# Reading a minibinder interface on NADH-quinone oxidoreductase chain C

The target is archaeal NADH-quinone oxidoreductase chain C, or possibly one domain of it. Its binding site combines a helical patch, neighbouring strand residues and loops rich in hydrophobic side chains.

Target sequence: MDTEIREYQDSWEGEIKGKLESQFPGKLTVTGTETRRVYVKADKAIIHDLCKFLHDELRFEHCASIAGVDMKDYMQVVYHIDNYTTYKGEMVEITTDLPNDDLHVHTVSDIWGGANWHERETWELFGIVFDEHPRLERLLTPDTYEFFPFRKSYKLRGWE

Starting minibinder, 81 residues: SSYYDRRLAELEAQIDASLAEARKKYQNIVDLLEKKGEMSREEFKRRYEEAAAIYRAAMAIFYELVFQYEITLKLREAANQ

Folding the sequences together gives this model.
Amino acid sequence: MDTEIREYQDSWEGEIKGKLESQFPGKLTVTGTETRRVYVKADKAIIHDLCKFLHDELRFEHCASIAGVDMKDYMQVVYHIDNYTTYKGEMVEITTDLPNDDLHVHTVSDIWGGANWHERETWELFGIVFDEHPRLERLLTPDTYEFFPFRKSYKLRGWE
Amino acid sequence: SSYYDRRLAELEAQIDASLAEARKKYQNIVDLLEKKGEMSREEFKRRYEEAAAIYRAAMAIFYELVFQYEITLKLREAANQ
Repeated sequence: MDTEIREYQDSWEGEIKGKLESQFPGKLTVTGTETRRVYVKADKAIIHDLCKFLHDELRFEHCASIAGVDMKDYMQVVYHIDNYTTYKGEMVEITTDLPNDDLHVHTVSDIWGGANWHERETWELFGIVFDEHPRLERLLTPDTYEFFPFRKSYKLRGWE
Repeated sequence: SSYYDRRLAELEAQIDASLAEARKKYQNIVDLLEKKGEMSREEFKRRYEEAAAIYRAAMAIFYELVFQYEITLKLREAANQ
């Protein structure tokens, strides 16, 4: 056994890392771990399969948030997935990149009911489309609004 | 009605109220964006960060109530078995 490995193999985060890398070889990278935290970068094509695995096999029963991040050259979606059946605050953070000419990723609202609302908010703020979402409608503003105010491409008026 | 049915009804009302509050806080951001050219960049940034933080806090309350609703549904289902 290599004694230079500092990540404890039977820690929660070490077990989760191992299971994710084994299930999705070459399609995700565990970019880091902390106590009760696992950070994952995943190909957008596997987001639904990854989330279903987390829910069905690893028993992560809560989607705490889905948010957009405008990286200017591309968009990013960030998922915070936890397991409310433990009191330890265990969480997986998934990030996935979307090219600006294909702001699409499959919904996970069929996996966690709360994701329905997070995805509607994210679409409304950033214009990220969650494919197969049953009702991707504006949550916050009237249906007639045609702008995505949290995108960096939203132009500043009066100074620049 | 059962304890869970009453709790679910209370949560539904709280969810509706919390979403209404979040919509108000979101509108404050939209209103601020419409006034962006009427103030300095520093004043706008300060007010935007404050309005965004208030909006995120309101949405967090809404999401917590939705989460409690989902848990309560699961507890009712378990209690009916």

The binder's first helix lies along the target loops around L139, L140 and F150. Its second helix covers target W117, H118 and E121, and residues near the turn between the helices meet target W159. Every structure, gain and loss described here is a computational estimate, not a measurement.

## Design 1: Q27M

Binder Q27, in the first helix, only grazes target Y145. Would you expect Q27M to destabilise the complex?

Result: Yes, the complex is predicted to be less stable. The variant cannot be placed reliably on the target, so its contacts offer no explanation. Q27 stays.

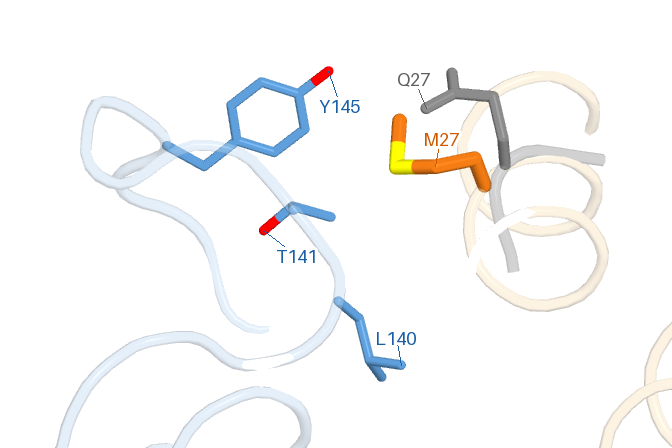
Q27M laid onto the earlier pose, with the old side chain in gray, the new one in orange and target L140, T141 and Y145 in blue. Each close-up shows one of several predicted models, with close polar atoms joined by dashes; only those that persist from model to model count as bonds in the text.

## Design 2: L19W

Binder L19, in the first helix, rests against target L139. How does L19W alter the interaction?

Result: The predicted interaction is diminished, and no dependable pose emerges. The broad indole ring may fit poorly where a compact aliphatic side chain sits. The starting sequence remains the best design so far.

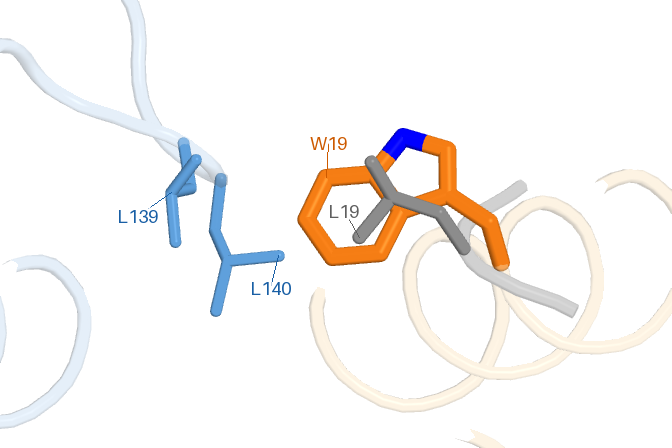
L19W beside target L139 and L140.

## Design 3: E70K

Binder E70, in the second helix, touches target G113 and hydrogen-bonds to the backbone of G114. Is binding impaired by E70K?

Result: Yes, predicted binding is impaired, and the binder's placement is uncertain. A carboxylate can accept a hydrogen bond from a backbone amide and lysine cannot, which may explain the loss. E70 is retained.

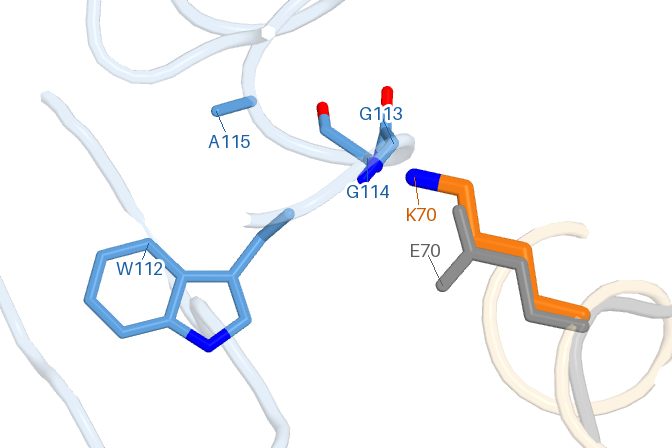
E70K laid onto the earlier pose, with target W112, G113, G114 and A115.

## Design 4: K45E

Binder K45, early in the second helix, makes no lasting contact with the target. Would K45E help or hurt the interaction?

Result: It is predicted to help greatly, and K45E is carried forward. E45 itself only brushes target L156, but nearby contacts change. Binder K36 trades its backbone hydrogen bond with target W159 for bonds to the backbones of K155 and R157, and binder Y48 settles against target K155. The charge reversal may make this region more welcoming to the target's positively charged K155 and R157, although no direct salt bridge appears.

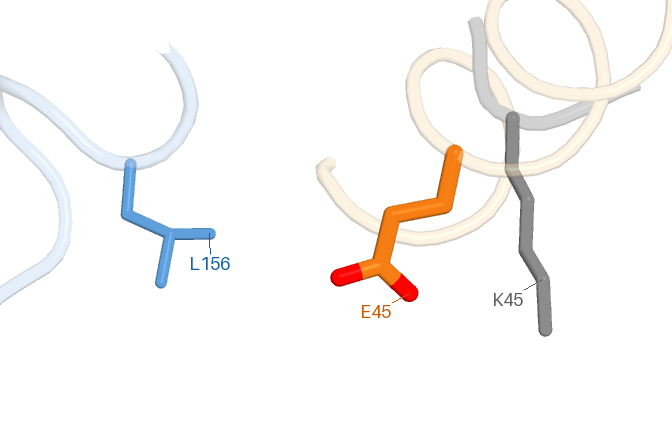
K45E near target L156.

## Design 5: R23Y

Binder R23, in the first helix, hydrogen-bonds to the backbone of target L139 and lies against L140. What is the expected effect of R23Y on binding?

Result: Binding is expected to fall sharply relative to the K45E design, and no reliable pose is found. A rigid tyrosine probably cannot reproduce arginine's flexible reach to the loop backbone. R23 stays.

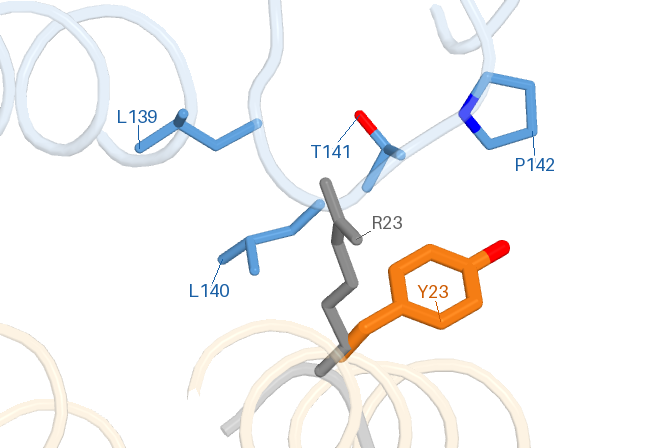
R23Y with target L139, L140, T141 and P142.

## Design 6: V30L

Binder V30, in the first helix, contacts target F147. Would the V30L variant bind less well than the best design so far?

Result: No, it is predicted to bind better. L30 meets target Y145 and P149 in place of F147. The longer hydrophobic side chain plausibly fills the space beside these rings more completely. V30L joins K45E in the best design so far.

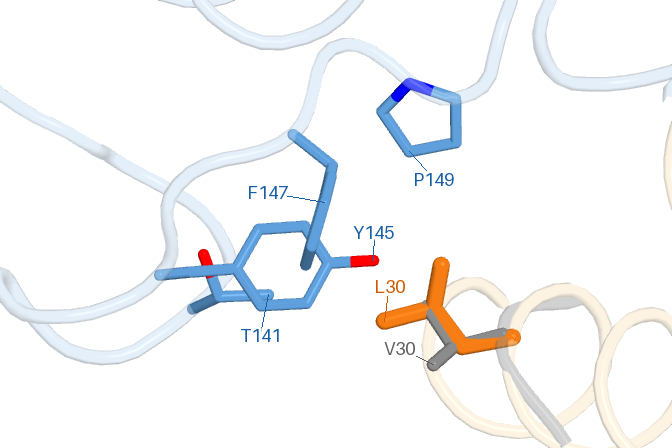
V30L among target T141, Y145, F147 and P149.

## Design 7: R41D

Binder R41, at the start of the second helix, leans on target W159. Would you expect R41D to destabilise the complex?

Result: Yes, the modelled complex is strongly destabilised. The binder shifts, leaving D41 in faint contact with target K88 and G89. Binder L30 loses target Y145, binder L33 loses target Y154, and binder K36 loses its bond to the target K155 backbone. A short, negative side chain is probably a poor substitute for a long, positive one beside a tryptophan ring. R41 is kept.

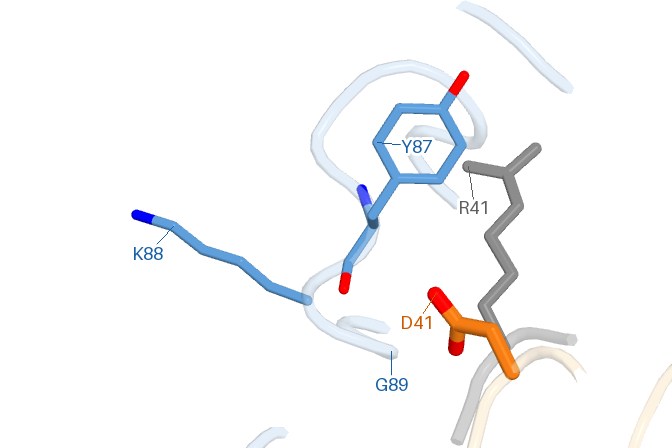
R41D with target Y87, K88 and G89, the old binder laid onto the new pose.

## Design 8: S40Y

Binder S40, in the loop between the helices, makes only glancing contact with target W159. How does S40Y alter the interaction?

Result: The computed interaction is greatly diminished. Y40 lies against target Y87, but with the binder in a different pose. The bulky ring may be hard to accommodate at the turn in the original arrangement. S40 stays.

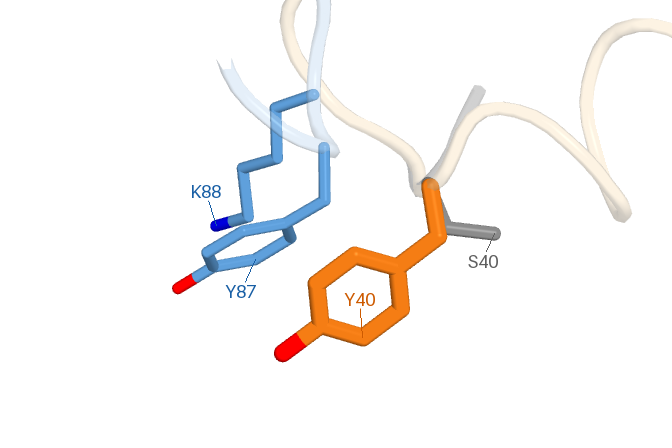
S40Y with target Y87 and K88, the old binder laid onto the new pose.

## Design 9: L19H

In the best design so far, binder L19 still sits against target L139. Is binding impaired by L19H?

Result: Yes, predicted binding is severely impaired. H19 keeps the contact with target L139 and adds a hydrogen bond to its backbone, while binder R23 gains one to the target L140 backbone. These contacts do not explain the loss. Taken with L19W, the result suggests that leucine fits here better than a ring, and burying polar histidine may carry a further cost. L19 is retained.

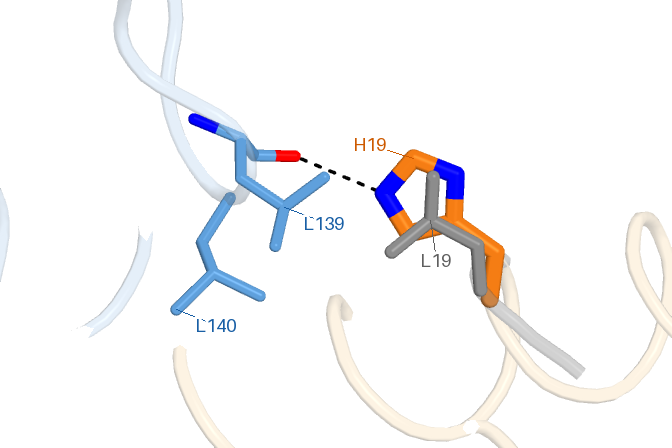
L19H beside target L139 and L140.

## Design 10: Y63K

Binder Y63, in the second helix, nestles against target W117, H118 and E121 and hydrogen-bonds to E121. Would Y63K help or hurt?

Result: It is predicted to hurt. K63 forms a salt bridge with target E121 and still touches H118, but no longer meets W117. The charge pair apparently does not repay the lost aromatic packing. Y63 stays.

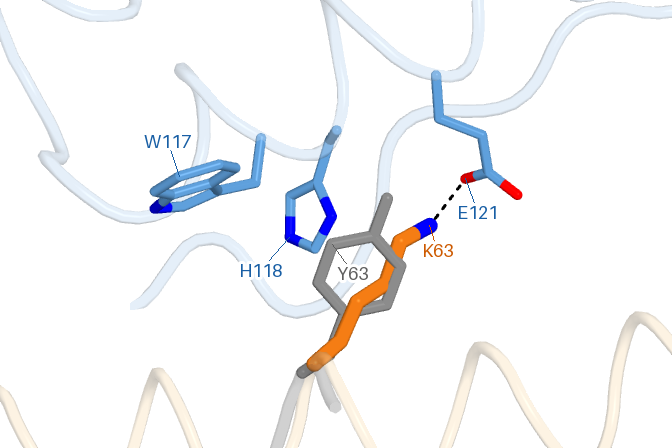
Y63K with target W117, H118 and E121.

## Design 11: R41E

Binder R41 rests on target W159, and glutamate is one carbon longer than aspartate. What is the expected effect of R41E on binding?

Result: Binding is expected to weaken greatly. E41 finds no steady partner, and the pose shifts. Binder K36 loses its bond to the target R157 backbone, while binder F44 and Y55 part from target W159 and F150, respectively. Both acidic substitutions fare badly, which suggests that charge matters, perhaps because target E160 lies nearby. R41 is kept.

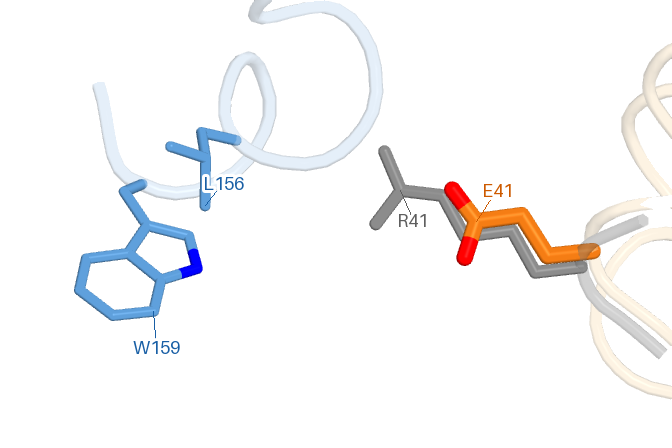
R41E near target L156 and W159.

## Design 12: E70R

In the best design so far, binder E70 hydrogen-bonds to the backbone of target G114. Would the E70R variant bind less well?

Result: Yes, it is predicted to bind far less well. The binder moves, and R70 merely skims target F147. Like lysine, arginine reverses the charge and cannot accept the backbone hydrogen bond, a likely common cause. E70 stays.

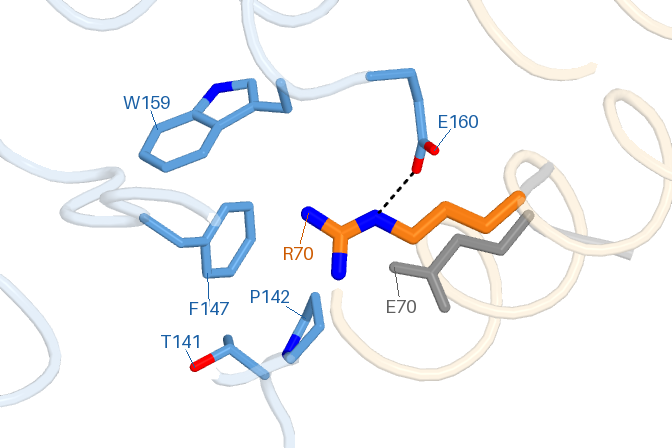
E70R with target T141, P142, F147, W159 and E160, the old binder laid onto the new pose.

## Design 13: Y55F

Binder Y55, midway along the second helix, hydrogen-bonds to target E121 and contacts L140 and F150. Would you expect Y55F, which removes only the hydroxyl, to destabilise the complex?

Result: Yes, a large loss of stability is predicted. The binder adopts a different pose, with F55 against target E121, L125 and F150 but without the hydrogen bond. The hydroxyl probably helps orient the binder and satisfies the target's carboxylate. Y55 is retained.

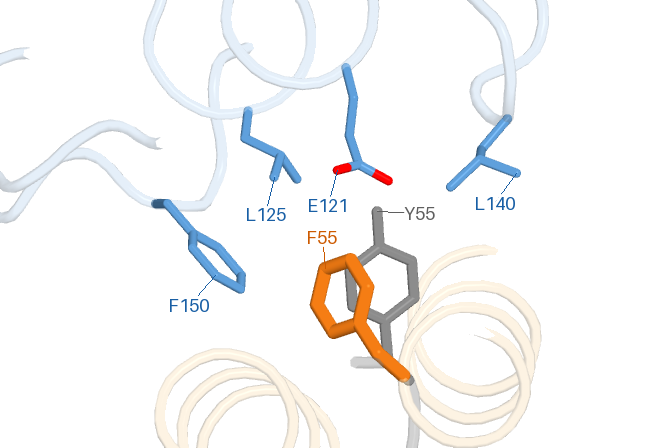
Y55F among target E121, L125, L140 and F150.

## Design 14: L33F

Binder L33, late in the first helix, sits against target Y154. How does L33F alter the interaction?

Result: The modelled interaction is diminished. In a shifted pose, F33 meets target S65, H80 and M91 instead. The rigid ring may be too large for the space beside Y154. L33 stays.

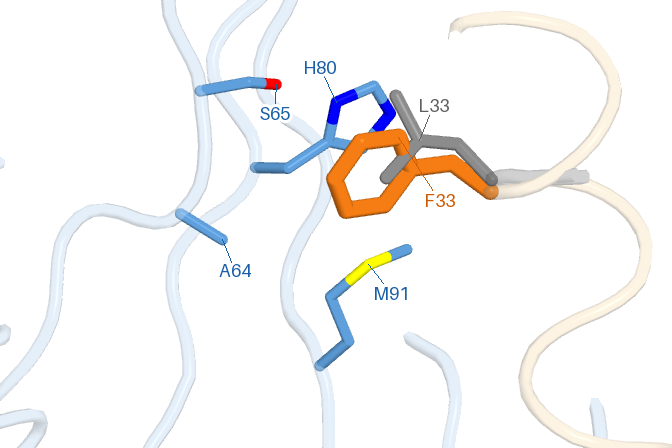
L33F with target A64, S65, H80 and M91, the old binder laid onto the new pose.

## Design 15: I15M

Binder I15, in the first helix, has no consistent contact with the target. Is binding impaired by I15M?

Result: No, predicted binding is enhanced, and I15M is carried forward. M15 reaches target W117, which binder F62, Y63 and V66 also contact. Methionine's longer, unbranched side chain probably spans a gap that isoleucine cannot.

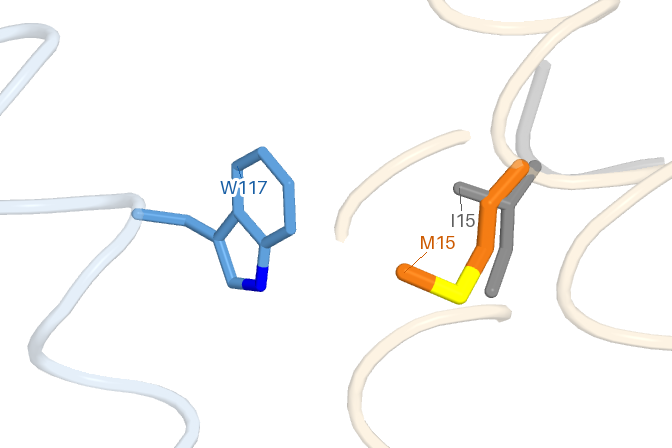
I15M beside target W117.

## The resulting design

The best design overall combines I15M, V30L and K45E. It is predicted to bind far better than the starting sequence, with a confidently modelled interface.

Final sequence: SSYYDRRLAELEAQMDASLAEARKKYQNILDLLEKKGEMSREEFERRYEEAAAIYRAAMAIFYELVFQYEITLKLREAANQ

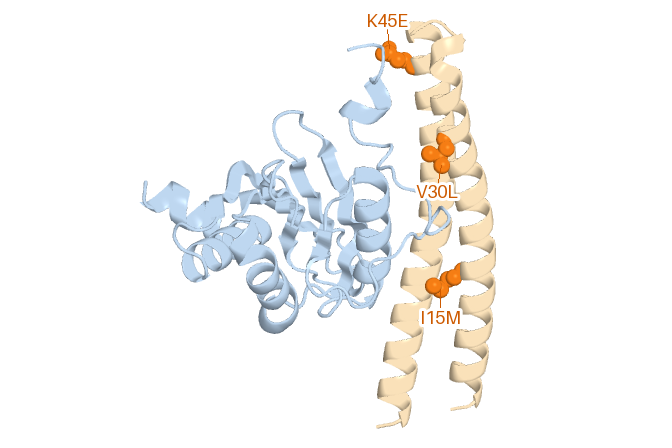
The whole final complex, with the target in pale blue, the binder in pale orange and the I15M, V30L and K45E side chains as orange spheres.

## What this target wants from a binder

On the target's helical patch, the predictions favour surrounding W117 with hydrophobic and aromatic side chains: binder M15, F62, Y63 and V66. Tyrosines at binder positions 55 and 63 combine ring packing with hydrogen bonds to target E121. Further along, binder E70 suits the target's G113 and G114 backbone. Binder F67 contacts target H62 and Y84, and binder K74 pairs with target E61, though neither position is varied here.

Along the target's loops, the predictions favour leucine at binder positions 19, 30 and 33, with arginine at 23 to reach the backbone. Facing the target stretch from K155 to W159, they favour binder R41 against the tryptophan and glutamate at 45, which seems to support the contacts of binder K36 and Y48 indirectly.

They disfavour rings at binder positions 19, 23, 33 and 40, methionine at 27, negative charge at 41, lysine at 63, positive charge at 70 and removal of the hydroxyl at 55. A new hydrogen bond or salt bridge does not ensure better predicted binding. The favoured mutations instead alter lightly engaged positions while leaving the main contacts in place.